User: The target is an HMA domain-containing protein from Bacteroidota.

Target sequence: MKHQKIKGFKQLFKGTLVMLMVFLSTTSLKAQSKVETIKIVASIYCDHCKQCGSCGSRLENAVYSLKGIKRVDVDEKAKTVNVVYNPKKVTPQQIRRAIAQVGFDADDVKADPTAYTKLDECCKKQ

Starting nanobody, numbered sequentially: QVQLQESGGGLVQPGGSLRLSCAASGTDFSINHLGWYRQAPGKERELVASIDPDGDTYYAESVEGRFTISRDNVKNTLYLQMNSLKPEDTAMYYCRDFQTSSWGQGTQVTVSS

Predicted structure:
């Protein structure tokens, strides 16, 4: 009677280890991303520019000067900026401030007025 | 004056490897964000990989695990190691310096059986 208990315990212990390894494997499939993405609404105007990309390039270069930026996609027509970044090195608010410092509103962060006046006229609201 | 020159493209079979190089003058790759873009016929240019001054990298999902971006600051040169190449990787590949918004002329990669 007592020896069957020990045998059953070994069976259960082996089954538990297999289930644990399967669970660990499935949790590993959801690897933690080192990057995050945000969409920012920015006051990008290009109505009078020869090329629409010229205004977005100023914004794009400002964001790439921050650490932890991986990718910047500017859509001048939609007035949006998608930013892929490392959240351990930079925050969304730092990204918004960098955009604002070169003369564009970025969500609720208002453009620096001095920087705005230095934008090419074709990049300003007419 | 910034000049970027890509090299190392060519014709390769599926599953093969290529290493692209981008030599620079007039800019300092050691302190800049850099990237590789590609453009297939009839498509827009897309970011493939980027590297920041600290050496942190980003890869497009379509190339992650197969491509490796790196840089040699002594040679002022950016690299893209491309392994396990697929026909879908066929494109003109461009080097970019994000601080100067500079582009190279491109190097063609063709993956064909």
């Amino acid at each position: 009677m007592k020896h069957q208990k020990i045998k059953g315990f070994k069976q259960l212990f082996k089954g538990t280890l297999v289930m644990l390894m399967v669970f660990l494997s499935t949790t590993s499939l959801k690897a933690q991303s080192k990057v995050e993405t945000i969409k920012i609404v920015a006051s990008i105007y290009c109505d009078h520019c020869k090329q629409c990309g010229s205004c977005g390039s100023r914004l794009e270069n400002a964001v790439y000067s921050l650490k932890g930026i991986k990718r910047v996609d500017v859509d001048e027509k939609a007035k949006t900026v998608n930013v892929v970044y490392n959240p351990k090195k930079v925050t969304p608010q730092q990204i918004r401030r960098a955009i604002a410092q070169v003369g564009f509103d970025a969500d609720d962060v208002k453009a620096d007025p001095t920087a705005y006046t230095k934008l090419d006229e074709c990049c300003k609201k007419q | 004056q910034v000049q970027l020159q890509e090299s190392g493209g060519g014709l390769v079979q599926p599953g093969g490897s290529l290493r692209l190089s981008c030599a620079a003058s007039g800019t300092d790759f050691s302190i800049n964000h850099l990237g590789w873009y590609r453009q297939a016929p009839g498509k827009e240019r897309e970011l493939v990989a980027s590297i920041d001054p600290d050496g942190d990298t980003y890869y497009a999902e379509s190339v992650e695990g197969r491509f490796t971006i790196s840089r040699d600051n002594v040679k002022n040169t950016l690299y893209l190691q491309m392994n396990s190449l697929k026909p879908e990787d066929t494109a003109m590949y461009y080097c970019r310096d994000f601080q100067t918004s500079s582009w190279g002329q491109g190097t063609q990669v063709t993956v064909s059986s």

All structures and effects discussed here come from computational predictions assessed at the binding interface, not from measurements.

What does D52E/S101A do?

Expert: It is predicted to strengthen binding and becomes the template. The starting nanobody has no reliable pose, but now Glu52 in CDR2 forms a salt bridge with target Lys70 and rests against Gly68, hydrogen-bonding to its backbone. Ala101 in CDR3 only grazes target Asn61. Glutamate's extra reach may help, though the edits come together and neither can take sole credit.

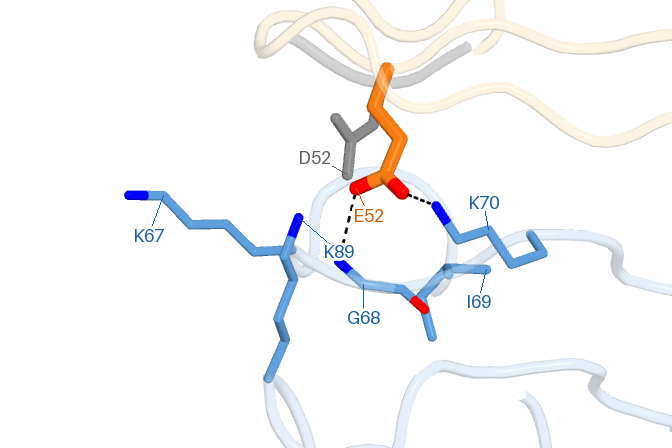
D52E near target Gly68 and Lys70, with the old side chain gray, the new one orange and target residues blue. Throughout, dashed lines are the polar contacts of just the one model drawn; the discussion ignores those that don't recur across predictions.

User: What about D54P/F98L?

Expert: Predicted affinity decreases, and the pose becomes uncertain. In the template, Asp54 in CDR2 pairs with target Lys89, and Phe98 in CDR3 lies against target Tyr64. Proline removes the charge and restricts the backbone, while leucine gives up the aromatic ring. Either could be responsible.

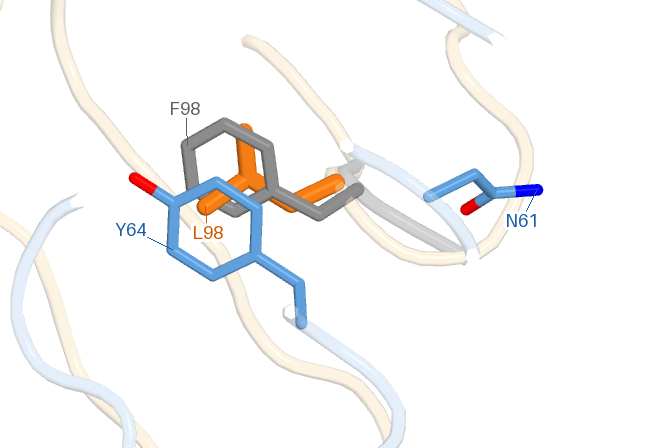
F98L laid onto the template's pose, with target Asn61 and Tyr64.

User: And S50F/E52D?

Expert: This is a much poorer predicted binder, with no dependable pose. Ser50 in CDR2 hydrogen-bonds to the backbone of target Lys70, which a phenylalanine side chain cannot do. Asp52 keeps its charge but may be too short to reach Gly68 and Lys70 as glutamate does.

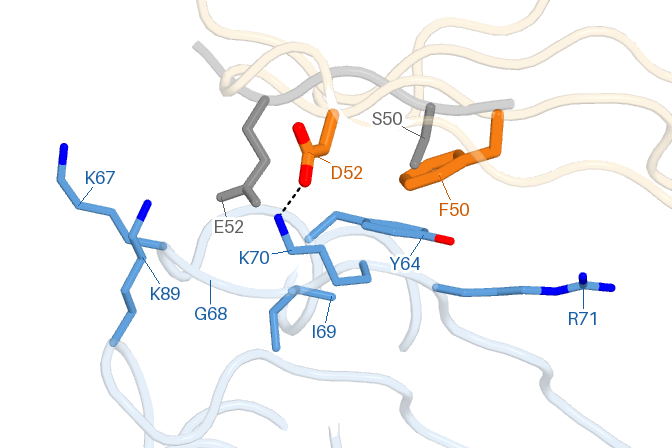
S50F/E52D near target Gly68, Ile69 and Lys70.

User: How does H33L fare?

Expert: It is predicted to weaken binding sharply. His33 in CDR1 sits against target Tyr64, and with leucine the nanobody has no clear placement. Hydrophobicity alone seems a poor substitute for histidine's flat, polar ring.

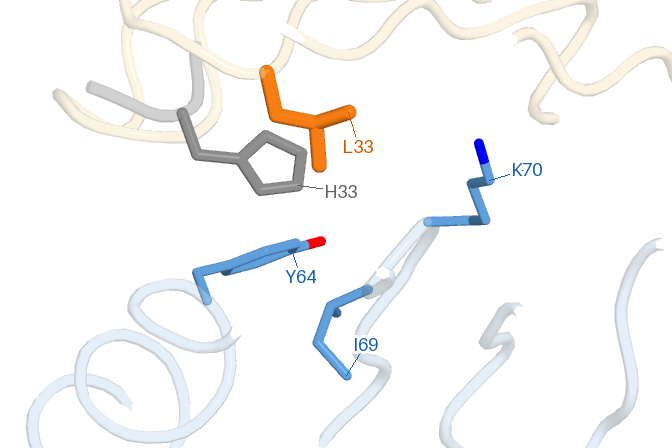
H33L with target Tyr64, Ile69 and Lys70.

User: What happens with S50T/T57N?

Expert: Predicted affinity increases, so this design becomes the template. Thr50 keeps serine's hydrogen bond to the backbone of target Lys70, and Asn57 in CDR2 brushes that lysine just as threonine does. These unchanged contacts don't explain the gain. Elsewhere in this template, His33 packs against target Tyr64 and Ile69 and hydrogen-bonds to their backbones.

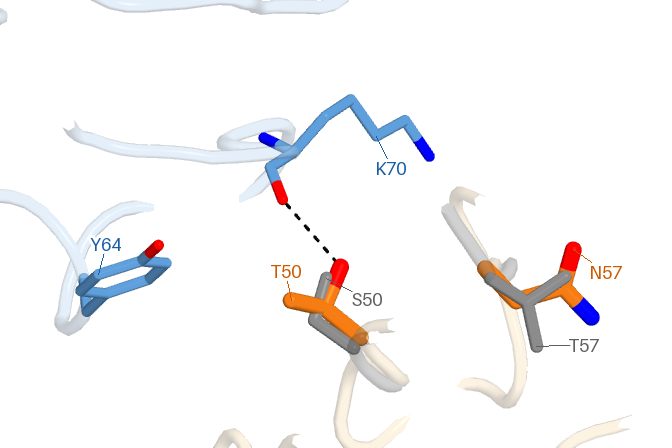
S50T/T57N beside target Tyr64 and Lys70.

User: What is the effect of Y58P?

Expert: It is predicted to be very damaging. Tyr58 in CDR2 lies against target Lys70 and Arg71, whereas proline reaches only Lys70. The pose shifts: binder Leu47 trades Arg71 for Tyr64, and Glu52 gains a salt bridge to Lys89, but His33 loses its packing and hydrogen bond with Ile69. Tyrosine's broad ring may help hold the nanobody in position along those long, basic side chains.

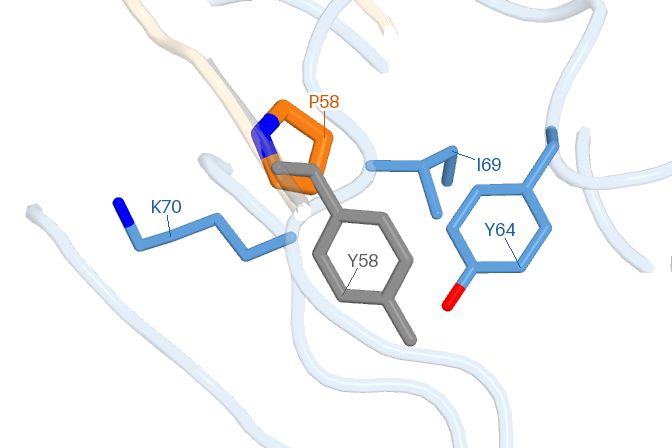
Y58P with target Tyr64, Ile69 and Lys70, the old binder laid onto the new pose.

User: What about H33L/A101Y?

Expert: Predicted affinity falls steeply, and no convincing pose remains. Leucine cannot make His33's hydrogen bonds to target Tyr64 and Ile69. Tyr101 adds bulk where alanine just skims target Asn61, but H33L alone is already damaging in the earlier template, so this says little about tyrosine.

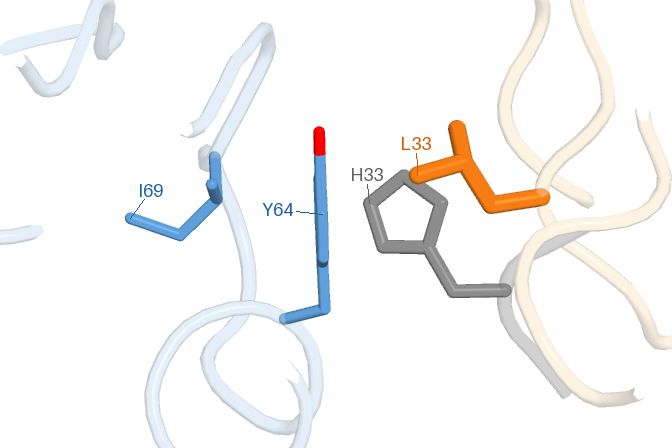
H33L beside target Tyr64 and Ile69.

User: And T50L/D54L?

Expert: The pair is predicted to diminish binding greatly, leaving the pose unresolved. It removes both Thr50's hydrogen bond to the target Lys70 backbone and Asp54's salt bridge to Lys89. Leucines probably suit this charged, polar patch poorly, though their separate effects are unknown.

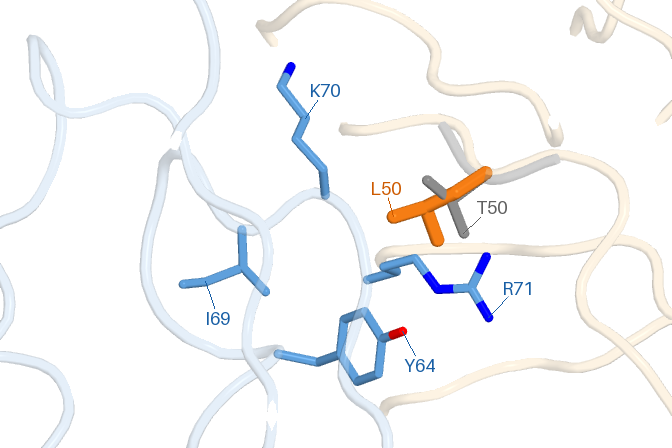
T50L laid onto the template's pose, near target Ile69, Lys70 and Arg71.

User: What does F98V do?

Expert: It gives a poorer predicted binder. Phe98 now spans target Glu60 and Tyr64, while the smaller valine touches only Tyr64. Glu52 gains packing against Lys70, but His33 lets go of Ile69, and Gln99 in CDR3 loses its hydrogen bond to the Tyr64 backbone. The cost may lie in these knock-on changes.

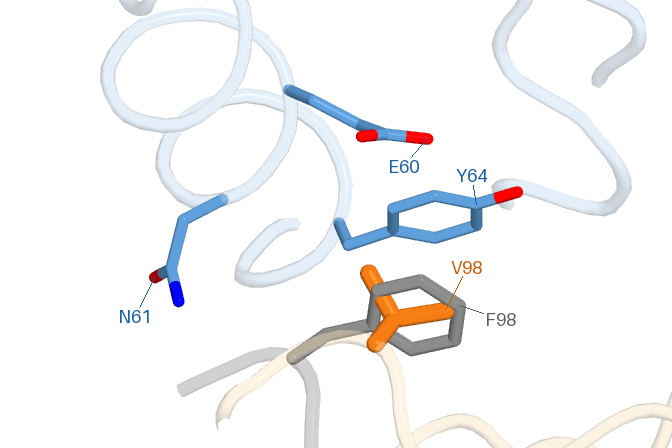
F98V with target Glu60, Asn61 and Tyr64.

User: How about H33W/Y58W?

Expert: Predicted affinity drops markedly, and the nanobody has no trustworthy pose. Both positions stay aromatic, but tryptophan may be too large to reproduce His33's fit against target Tyr64 and Ile69, or Tyr58's against Lys70 and Arg71. The design doesn't distinguish between the two.

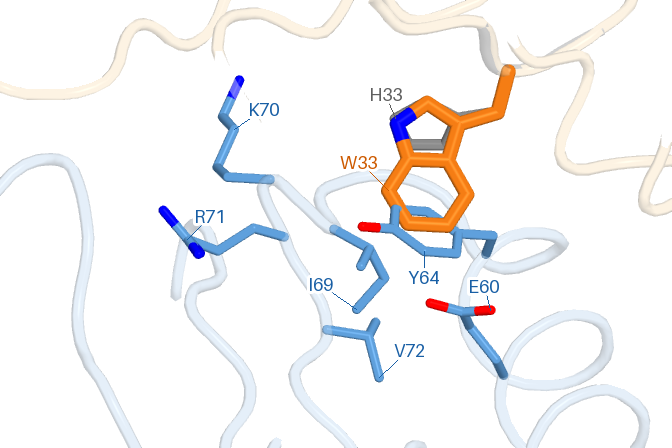
H33W laid onto the template's pose, near target Tyr64, Ile69 and Lys70.

User: What comes of H33I/D56Q?

Expert: This is predicted to be highly damaging, with no settled pose. Isoleucine lacks the ring nitrogens that let His33 hydrogen-bond to the target backbone. Asp56 in CDR2 forms salt bridges with target Lys70 and Lys89, which neutral glutamine cannot replace. Both losses plausibly contribute.

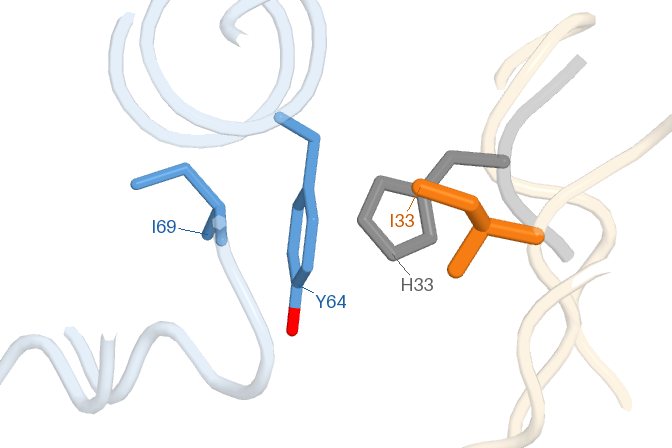
H33I next to target Tyr64 and Ile69.

User: And E52I?

Expert: It is predicted to weaken binding severely, and the pose is no longer well defined. Isoleucine can supply neither Glu52's salt bridge to target Lys70 nor its hydrogen bond to the Gly68 backbone. As the only edit here, it suggests that the carboxylate matters and nonpolar bulk is no replacement.

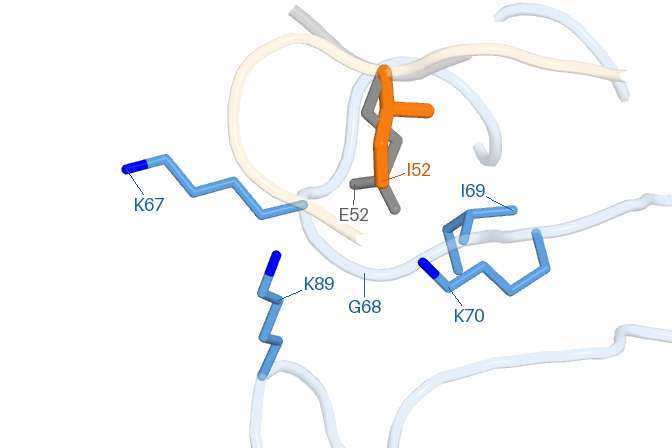
E52I laid onto the template's pose, with target Gly68, Lys70 and Lys89.

User: What about T50W/Q99L?

Expert: The result is a far poorer predicted binder without a reliable placement. Thr50 hydrogen-bonds to the backbone of target Lys70, and Gln99 to that of Tyr64. Tryptophan may crowd the first site, and leucine has no polar group for the second. Every large replacement at position 50 so far comes with another edit, so crowding remains an inference.

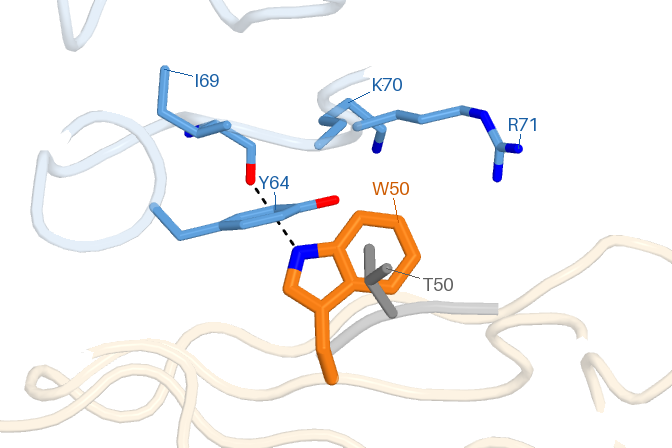
T50W among target Tyr64, Ile69, Lys70 and Arg71.

User: How does H33V/N57W do?

Expert: It is predicted to diminish binding substantially, and the pose is in doubt. Valine offers neither His33's ring nor its hydrogen bonds to target Tyr64 and Ile69, in line with the other aliphatic replacements there. Asn57 makes only glancing contact with Lys70, and tryptophan's own effect there can't be separated out.

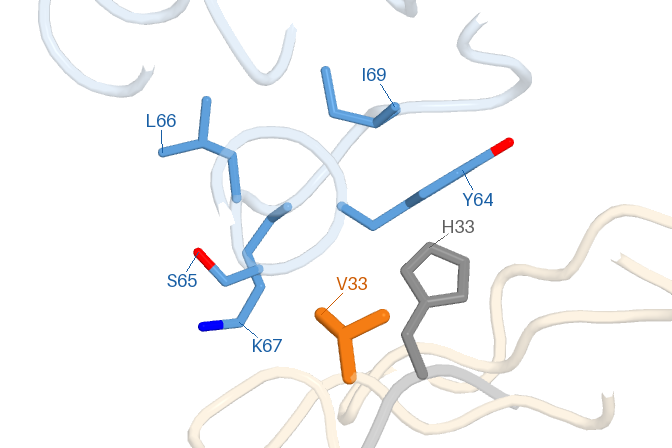
H33V near target Tyr64, Ser65 and Ile69.

User: What does A101N change?

Expert: It is predicted to be tolerated, with essentially no change in binding, and the template keeps alanine. Asn101 packs against target Asn61 and hydrogen-bonds to target Ser57, where alanine hardly makes contact. One possible reason is that a hydrogen bond at the edge of an interface merely replaces one with water.

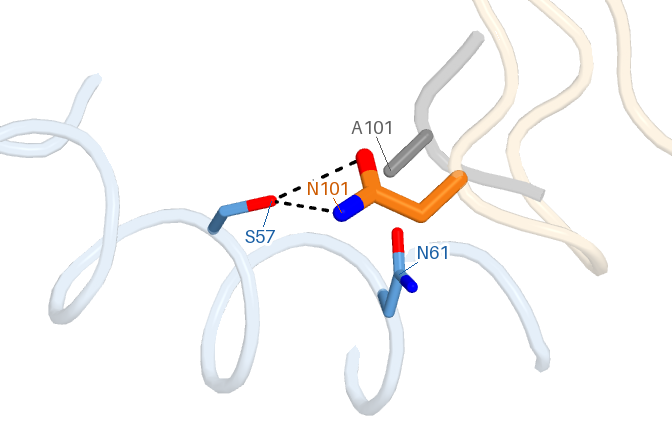
A101N with target Ser57 and Asn61.

User: And Y58H?

Expert: Predicted affinity decreases sharply. Locally, histidine looks adequate: it still lies against target Lys70 and Arg71 and adds a hydrogen bond to the Lys70 backbone, while Glu52 gains a salt bridge to Lys89. However, Thr50 loses its own bond to that backbone, and His33 disengages from Ile69, as it does with Pro58. Tyrosine may therefore matter for how it seats the rest of the nanobody.

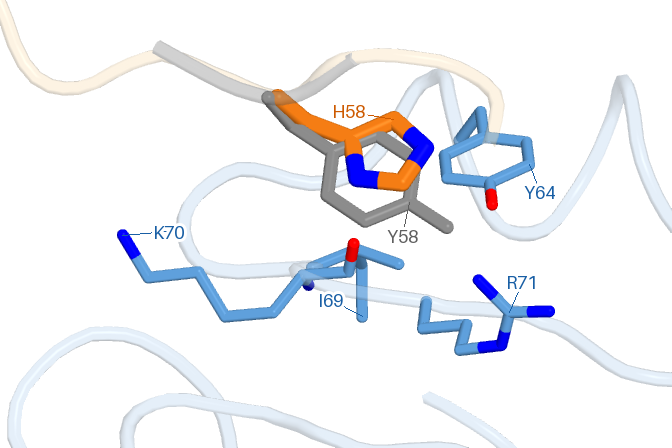
Y58H with target Ile69, Lys70 and Arg71, the old binder laid onto the new pose.

User: What happens with F98D?

Expert: It is predicted to boost binding greatly and becomes the template. Asp98 stays against target Tyr64 but gives up phenylalanine's contact with Glu60. Framework Tyr37 now packs against and hydrogen-bonds to target Arg71, and Tyr58 reaches target Gln32. Meanwhile, His33 loses its hydrogen bond to Tyr64 and its packing on Ile69, and Thr50 loses its bond to Lys70.

Asp98's own contact doesn't explain the gain, and smaller size is not enough, since valine is predicted to weaken binding. Perhaps a short, charged side chain lets the nanobody settle with its framework against Arg71.

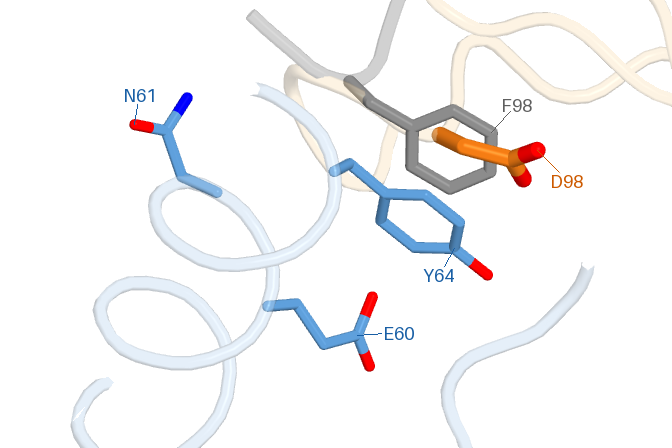
F98D beside target Glu60, Asn61 and Tyr64.

User: What about R96G/D98Y?

Expert: This is a much poorer predicted binder. Arg96 in CDR3 forms a salt bridge with target Glu60, despite sitting near the like-charged Arg71, and glycine makes no lasting contact. Tyr98 still rests on Tyr64, but the pose shifts. His33 and Thr50 recover the contacts they have with Phe98, while Tyr37 loses Arg71 and Tyr58 loses target Val35. An aromatic residue at 98 may bring back the earlier arrangement, though the missing salt bridge could equally account for the drop.

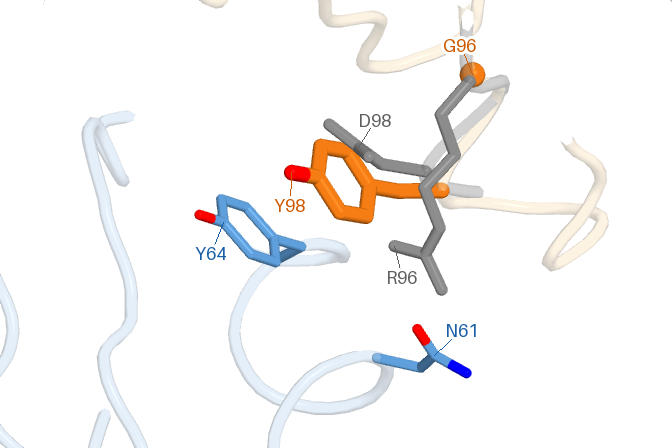
R96G/D98Y with target Asn61 and Tyr64, the old binder laid onto the new pose.

User: Which design is best overall?

Expert: The one carrying S50T/D52E/T57N/F98D/S101A. It is a far better predicted binder than the start, and its interface is modelled with confidence.

Final sequence: QVQLQESGGGLVQPGGSLRLSCAASGTDFSINHLGWYRQAPGKERELVATIEPDGDNYYAESVEGRFTISRDNVKNTLYLQMNSLKPEDTAMYYCRDDQTASWGQGTQVTVSS

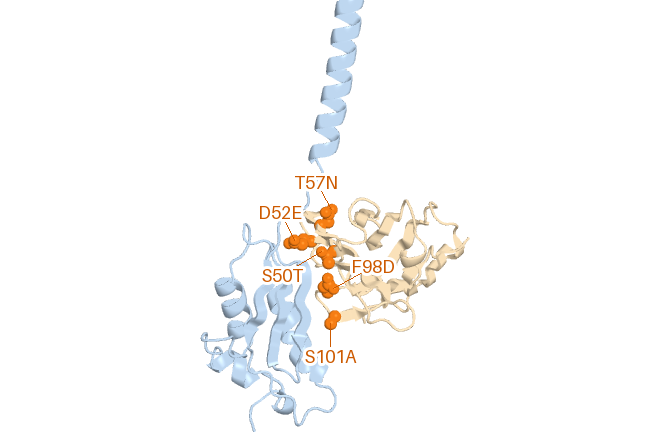
The final complex, with the target pale blue, the binder pale orange and side chains that differ from the start as orange spheres.

User: What does this target want from a binder?

Expert: The predictions favor an acidic CDR2 facing the target's lysines. Glu52 pairs with Lys70 and hydrogen-bonds to the Gly68 backbone, Asp54 pairs with Lys89, and Asp56 bridges both lysines. Only Glu52 has support from a single edit.

They also favor histidine at 33, packed against target Tyr64 and hydrogen-bonded to the Ile69 backbone, and tyrosine at 58, lying across target Gln32, Val35 and Lys70. The framework contributes too, with Tyr37 and Leu47 against target Arg71 and binder Glu64 against Gln32.

In CDR3, aspartate is preferred at 98, beside target Tyr64. Arg96 supplies a positive charge for target Glu60, and the polar Gln99 hydrogen-bonds to target Asn61 and Ser65. A small hydroxyl-bearing residue appears to suit position 50, while 101 accepts alanine or asparagine.

The predictions argue against swapping the polar and charged contact residues for hydrophobic ones, especially at 33 and 52, and against proline or histidine at 58. They favor edits that suit the whole interface, since an added local hydrogen bond can bring no benefit or come with larger losses elsewhere.